# Reading a minibinder's interface with a bacterial DNA alkylation repair enzyme

The target is a bacterial DNA alkylation repair enzyme, possibly just one domain of it. Its site is a largely helical surface of aromatic, aliphatic and charged side chains, together with neighbouring loops.

Target sequence: MTARPTLTAHLIESITVLSVWTGTDSERIRRFTSEALCPRGVWAKHIAALKHDPELGLQILEPLRSDTSRYVQDSVANWINDASKTQPEWVGQFADRWLQESPTPETTRIVSRGLRSIRD

Starting binder, 68 residues with two helices at the interface: PSKAELLLAGAEKLKDVFKAAAEEVKEEAKKGDDDDDAEEELKMTKKLIDQFKEVVEELKEMAKKEEQ

Backbone model:
Amino acid sequence: MTARPTLTAHLIESITVLSVWTGTDSERIRRFTSEALCPRGVWAKHIAALKHDPELGLQILEPLRSDTSRYVQDSVANWINDASKTQPEWVGQFADRWLQESPTPETTRIVSRGLRSIRD
Amino acid sequence: PSKAELLLAGAEKLKDVFKAAAEEVKEEAKKGDDDDDAEEELKMTKKLIDQFKEVVEELKEMAKKEEQ
């Protein structure tokens, strides 16, 4: 059974498409990009690459790290929180980088909410 | 091509991906065990597909506006 390599190729193609969608004016579309690759979503069980290499999902989150919509911010924070449960050091490192590179109230809200399970 | 038309071209690719993922989830469910994870995964897959359809409709509306 060789379905795994096929789904891995589909994951990369999906990330490419979703990354472009993060630049839309629609908060519904931007939020969808964060939901589509949620670590506990449909992809995590079928594509081990996303579980073992969350960097693939981070490409979608980077353009959203200071999104002005709380609707989008909440989705990004939940993505971070889910990832922090299996990759806490990696999540803490990129979250600290986000705060240094994008010291905005929006980024602060996302990181504070996203790290709620591993930081007080 | 317009910005919305480029986004819609990507949607056709995502449609194929979601179709492939849904088939994998259905095959796991057909293996006939009591695995609640497989049923939950199918439910979440259907939900994501419904959300995707709403996004595609919004992109189509954006493309119509750009033609005007």

All structures and binding changes here are computed, with none measured in a laboratory. Each design makes replacements in the parent sequence, meaning the best binder so far, and is compared with it.

## 1. E54→G

What happens when glycine replaces this glutamate in the binder's second helix?

Prediction: Affinity is expected to stay about the same, so the parent sequence is kept. E54 forms a salt bridge with target R28, which glycine scarcely reaches. A new bridge between binder D35 and target K45 may offset the loss.

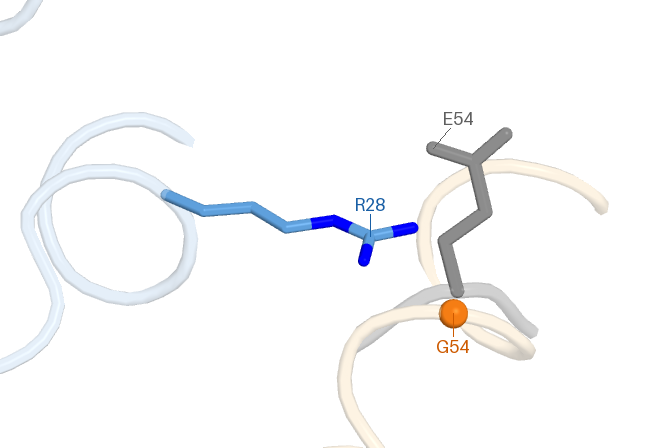
E54→G beside target R28, with the old side chain gray, the new one orange and target residues blue, as in all close-ups. These views use one predicted model apiece and draw its polar contacts as dashes; the text counts only contacts that most of the models share.

## 2. F18→Y

How does an added hydroxyl in the first helix affect binding?

Prediction: Binding is predicted to change little, and F18 stays. Phenylalanine lies against target F32 and W43, while tyrosine keeps only F32. The shared aromatic ring may preserve enough of the fit.

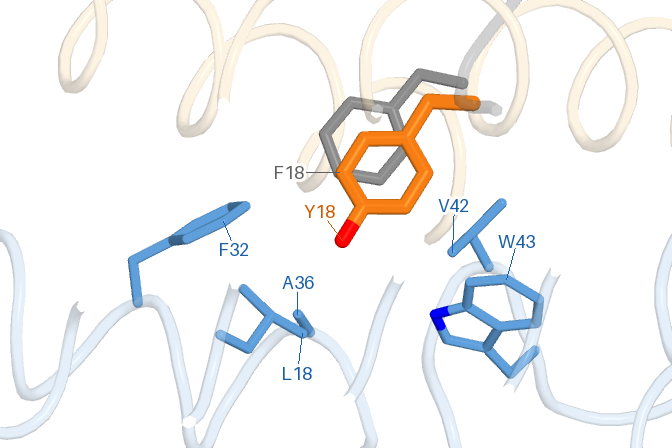
F18→Y with target L18, F32, A36, V42 and W43.

## 3. A11→S

What follows from making this small first-helix residue polar?

Prediction: The replacement is expected to enhance affinity and enters the parent sequence. Alanine and serine both rest against target W21, so the local contact does not explain the gain. Farther away, target K45 exchanges its contact with binder E41 for a salt bridge with binder E28, which may contribute.

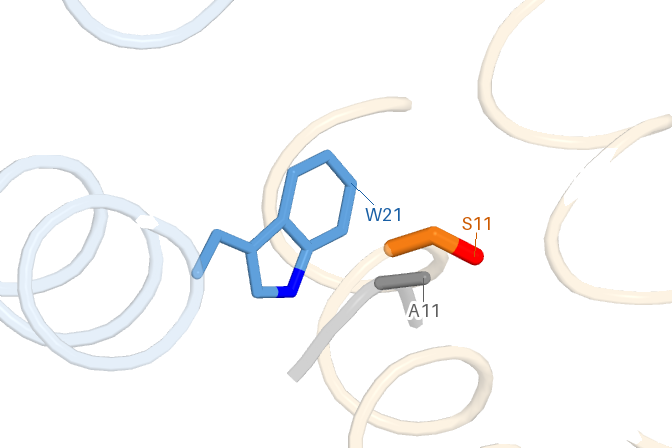
A11→S beside target W21.

## 4. A20→L/E41→M

What does a new hydrophobic side chain on each helix do?

Prediction: Expected affinity is essentially unchanged, and neither replacement is kept. Leucine reaches target L7 and H10, where alanine has no steady contact. Methionine meets target V42, whereas glutamate only grazes the surrounding loop. Extra nonpolar contact does not guarantee a gain.

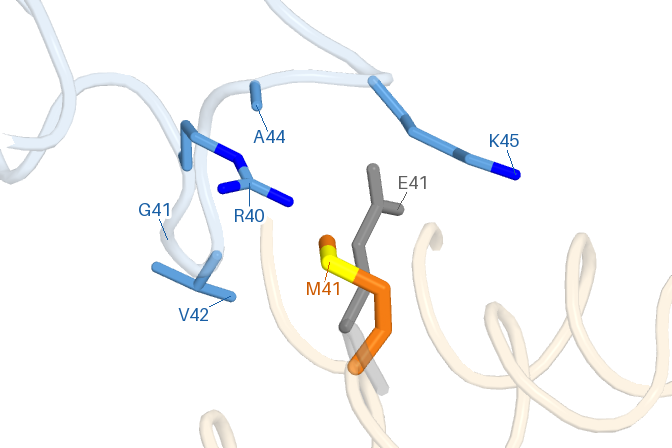
E41→M with target R40, G41, V42, A44 and K45.

## 5. S11→R

How does a long, positive side chain fare at binder position 11?

Prediction: Arginine is predicted to impair binding, so serine remains. It loses serine's contact with target W21 and finds no lasting substitute. Since alanine and serine both touch that ring, the position probably suits a small residue.

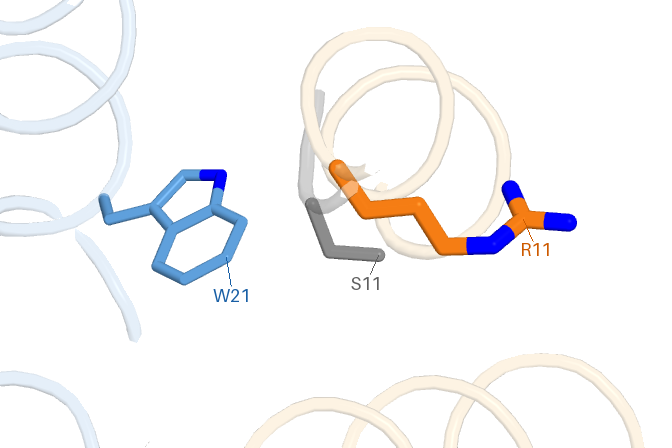
S11→R beside target W21.

## 6. E28→F

What if this first-helix acid becomes aromatic?

Prediction: A large reduction in affinity is expected, and the design is dropped. E28 lies along target K45 and pairs with its charge, while phenylalanine hardly meets it. An uncharged, bulky ring seems poorly suited to this lysine's surroundings.

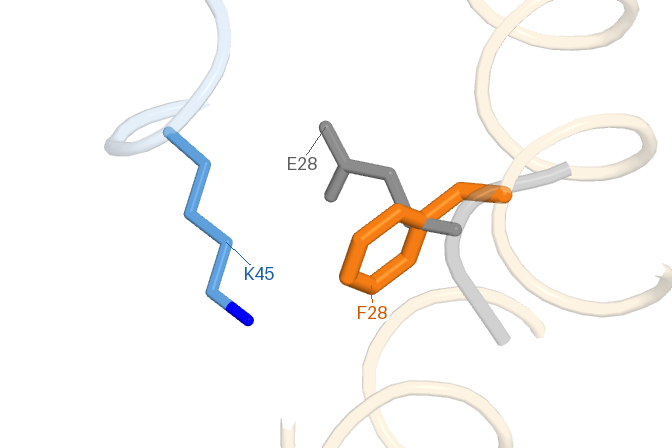
E28→F beside target K45.

## 7. E28→D

What about a shorter acid at the same position?

Prediction: Binding is predicted to hold roughly level, leaving E28 in place. Aspartate also loses the salt bridge to target K45, so that loss alone cannot explain the phenylalanine result. Retaining negative charge nearby, or avoiding a bulky hydrophobe, may matter more.

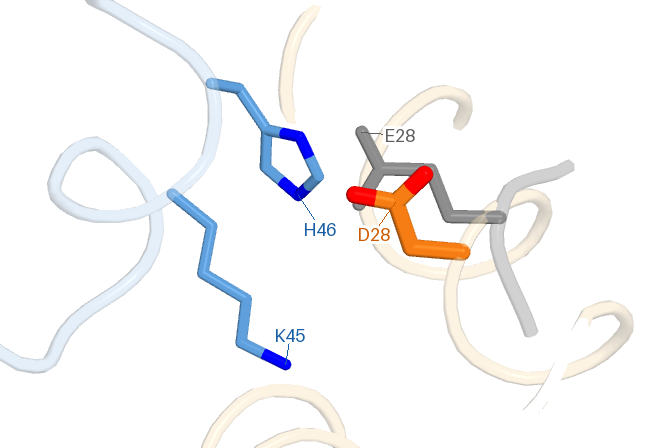
E28→D with target K45 and H46.

## 8. G10→Q/F18→Y

How do these two first-helix replacements behave together?

Prediction: The pair is expected to reduce affinity and is set aside. Glycine only skims target V17 and W21, while glutamine contacts V17 and hydrogen-bonds to W21. Tyrosine retains target F32 and W43. However, binder L7 loses its backbone hydrogen bond to W21, and binder E28 and E58 lose contact with target K45 and I29, respectively. Neither replacement can be singled out as the cause.

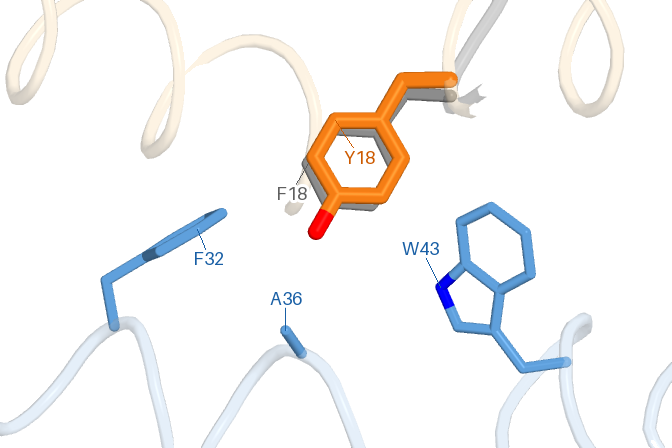
F18→Y with target F32, A36 and W43.

## 9. F18→Y/T45→F

What happens when tyrosine is paired with a new ring on the second helix?

Prediction: This design is predicted to impair binding, so the parent sequence stands. Y18 keeps target F32 but loses W43, and F45 meets target V42 just as threonine does. The added bulk finds no new partner and may shift the helices, as binder L48 loses target E35.

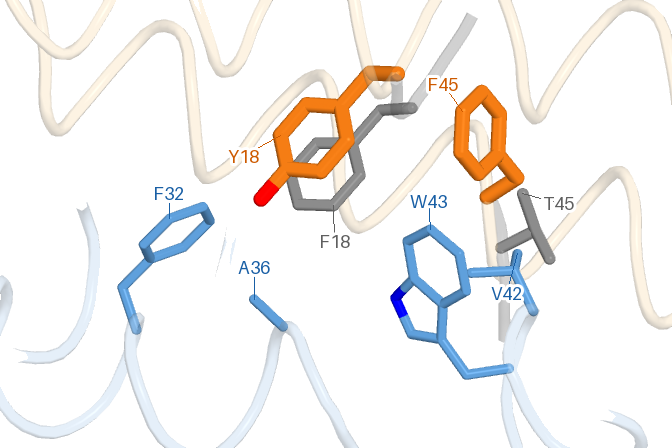
F18→Y/T45→F with target F32, A36, V42 and W43.

## 10. L7→M/G10→Q

What comes of combining methionine and glutamine early in the first helix?

Prediction: Together they are predicted to improve binding, and both join the parent sequence. M7 loses leucine's backbone hydrogen bond to target W21 but keeps contact with W21 and T24, and its flexible side chain also reaches I29. Q10 again contacts target V17 and hydrogen-bonds to W21, as glycine does not. Given its different outcome in design 8, the credit belongs to the pair.

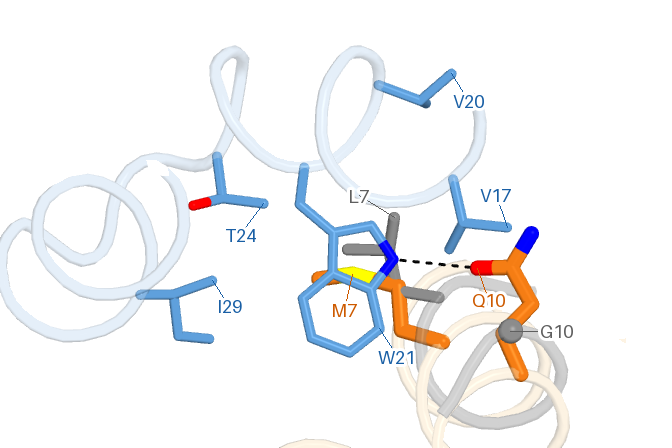
L7→M/G10→Q with target V17, V20, W21, T24 and I29.

## 11. E54→S

How does serine fare at position 54 of the second helix?

Prediction: Serine is expected to reduce affinity, and E54 is retained. The salt bridge to target R28 disappears, as does a hydrogen bond from binder E24 to target H46. Glycine loses the same bridge without evident cost in an earlier parent sequence, so its value may depend on the rest of the interface.

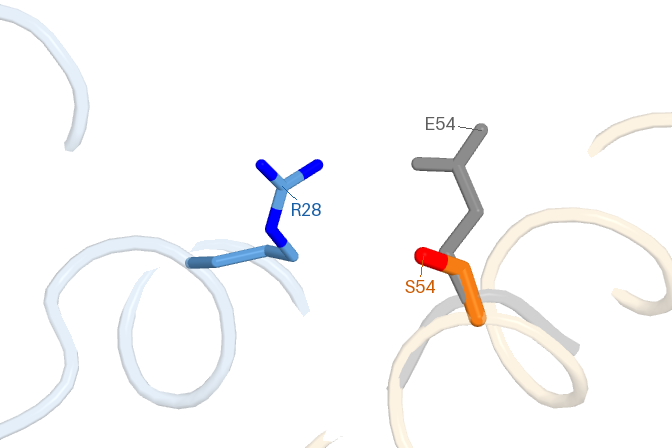
E54→S beside target R28.

## 12. A20→G

What is the effect of removing this first-helix methyl group?

Prediction: The replacement is predicted to impair binding and is discarded. A20 now touches target L7, whereas glycine merely brushes target T6. Losing a nonpolar contact and loosening the helix are both plausible reasons.

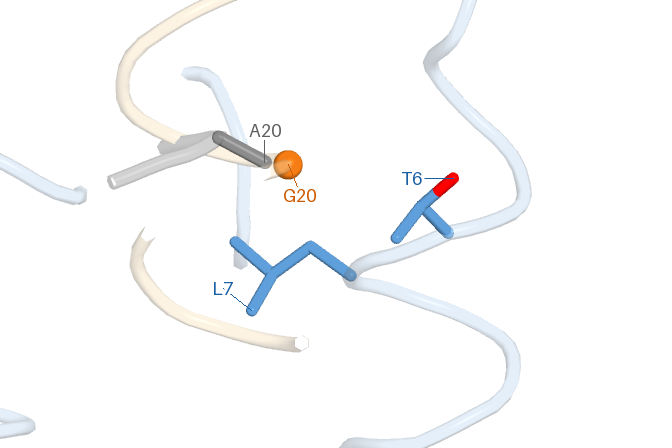
A20→G with target T6 and L7.

## 13. K3→N/E41→K

What happens when the first helix loses a lysine and the second gains one?

Prediction: Reduced affinity is expected, so neither is adopted. Binder position 3 has no steady contact either way. In this parent sequence, E41 contacts target R40 and A44 and forms a salt bridge with K45, but lysine only grazes R40. Repulsion from this positive loop is a likely cause, although the replacement is not tested alone.

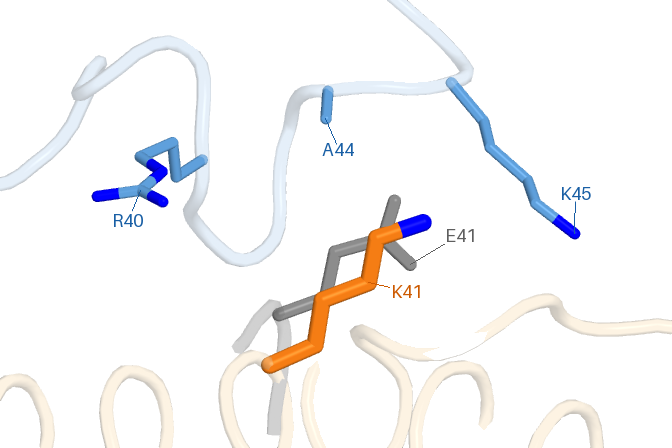
E41→K with target R40, A44 and K45.

## 14. E41→M/Q51→R

How does the second helix respond to losing an acid and gaining a base?

Prediction: The combination is predicted to impair binding severely and is dropped. M41 keeps target A44 but loses R40 and the K45 salt bridge. R51 preserves glutamine's contacts with target F32 and E35 and adds a bridge to E35, yet brings positive charge close to target R31. Either change could contribute, though M41 is tolerated in design 4, where the parent sequence lacks that K45 bridge.

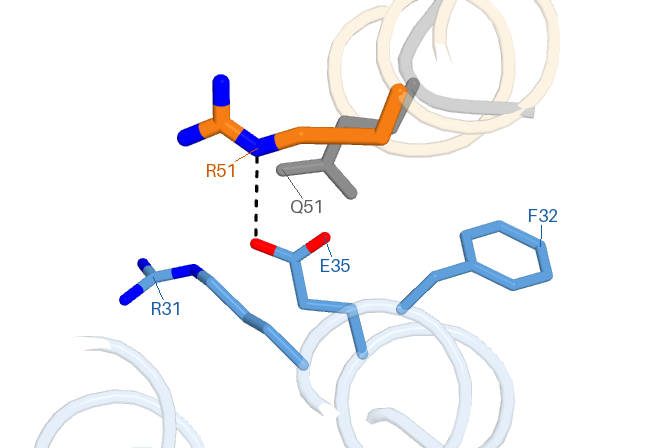
Q51→R with target R31, F32 and E35.

## 15. F52→H

What does a smaller, more polar ring do in the second helix?

Prediction: Histidine is expected to enhance affinity and is carried forward. Both rings contact target F32, so the explanation may be indirect. Binder F18 gains target A36 and V42, and binder S11 regains target W21, although some other contacts lapse. The smaller ring may let the helices settle differently.

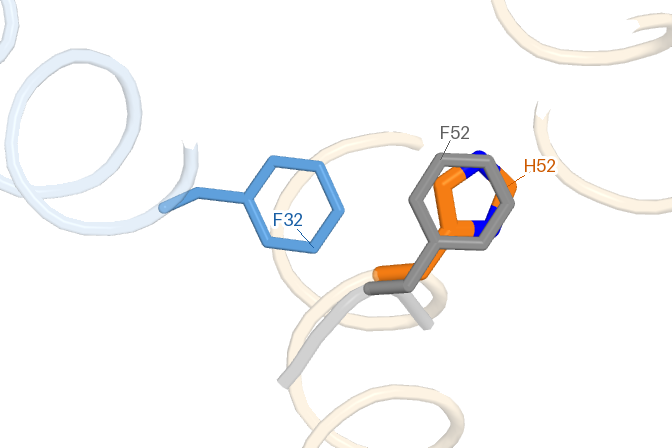
F52→H beside target F32.

## 16. A21→L/E41→H

What follows from placing leucine on the first helix and histidine on the second?

Prediction: These replacements are expected to reduce affinity sharply, and the parent sequence stays. L21 contacts target W43 instead of alanine's partner, V42. H41 meets V42 but gives up glutamate's contacts with target R40, A44 and K45. This design alone cannot separate the effects of bulk and lost charge.

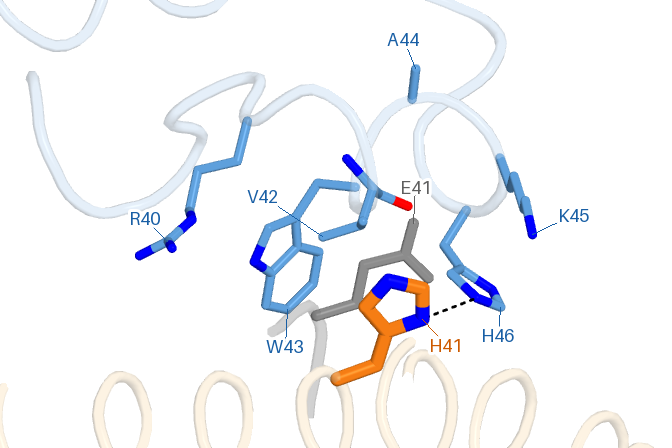
E41→H with target R40, V42, W43, A44, K45 and H46.

## 17. A21→L

How does that leucine behave alone?

Prediction: It too is predicted to impair binding greatly, so A21 remains. Leucine extends beyond target V42 to L7, W43 and H46, but binder F18 loses target A36 and V42, and binder V17 loses target L11. The larger side chain probably disturbs its neighbours' fit, and could by itself account for the loss in design 16.

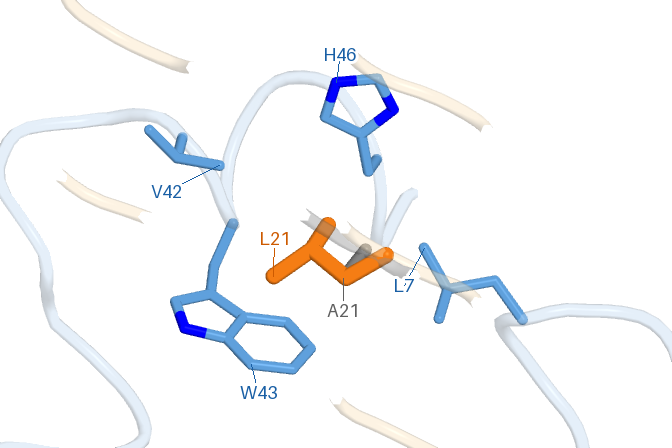
A21→L with target L7, V42, W43 and H46.

## 18. L48→I

What does moving the branch of this second-helix side chain do?

Prediction: No appreciable change in affinity is expected, and L48 is kept. Both isomers contact target E35, A36 and V42, while isoleucine trades F32 for G41. The patch appears to accept either shape.

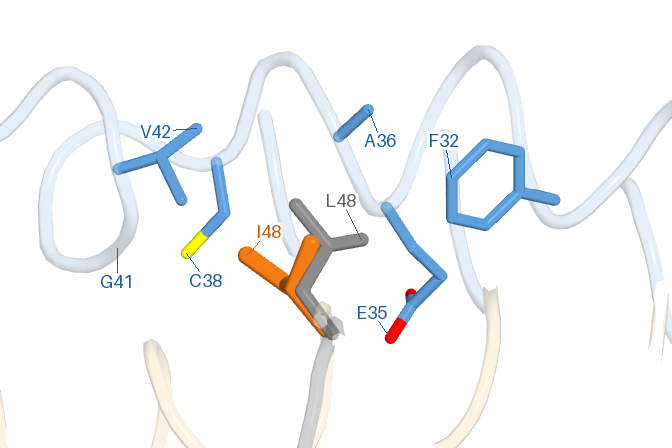
L48→I with target F32, E35, A36, C38, G41 and V42.

## What the predictions favor

The best binder is design 15, carrying L7→M/G10→Q/A11→S/F52→H. It has a confidently modelled interface and is predicted to improve binding greatly over the start.

Final sequence: PSKAELMLAQSEKLKDVFKAAAEEVKEEAKKGDDDDDAEEELKMTKKLIDQHKEVVEELKEMAKKEEQ

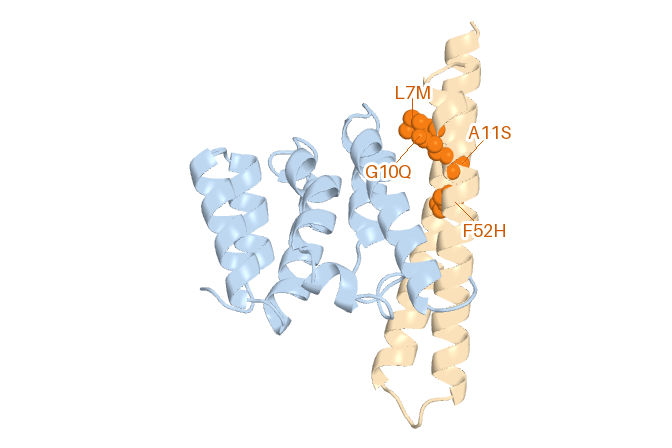
The final complex, with the target pale blue, the binder pale orange and side chains that differ from the start as orange spheres.

Around target W21, the predictions favor flexible binder M7 together with hydrogen-bonding Q10, and a small serine at position 11. Across target F32, A36 and V42, they favor an aromatic F18 and an aliphatic residue at 48, with the compact H52 ring against F32. Alanine suits binder positions 20 and 21, facing target L7 and V42.

The target's positive residues are best matched by acids in these models: binder E41 and either acid at position 28 near target K45, and binder E54, alongside the unvaried E58, at target R28.

The predictions argue against arginine at binder position 11, glycine at 20, leucine at 21 and phenylalanine at 28. More tentatively, since the evidence comes from paired replacements, they also disfavor extra bulk at 45 and positive charge at 41 or 51, facing target R40, K45 and R31.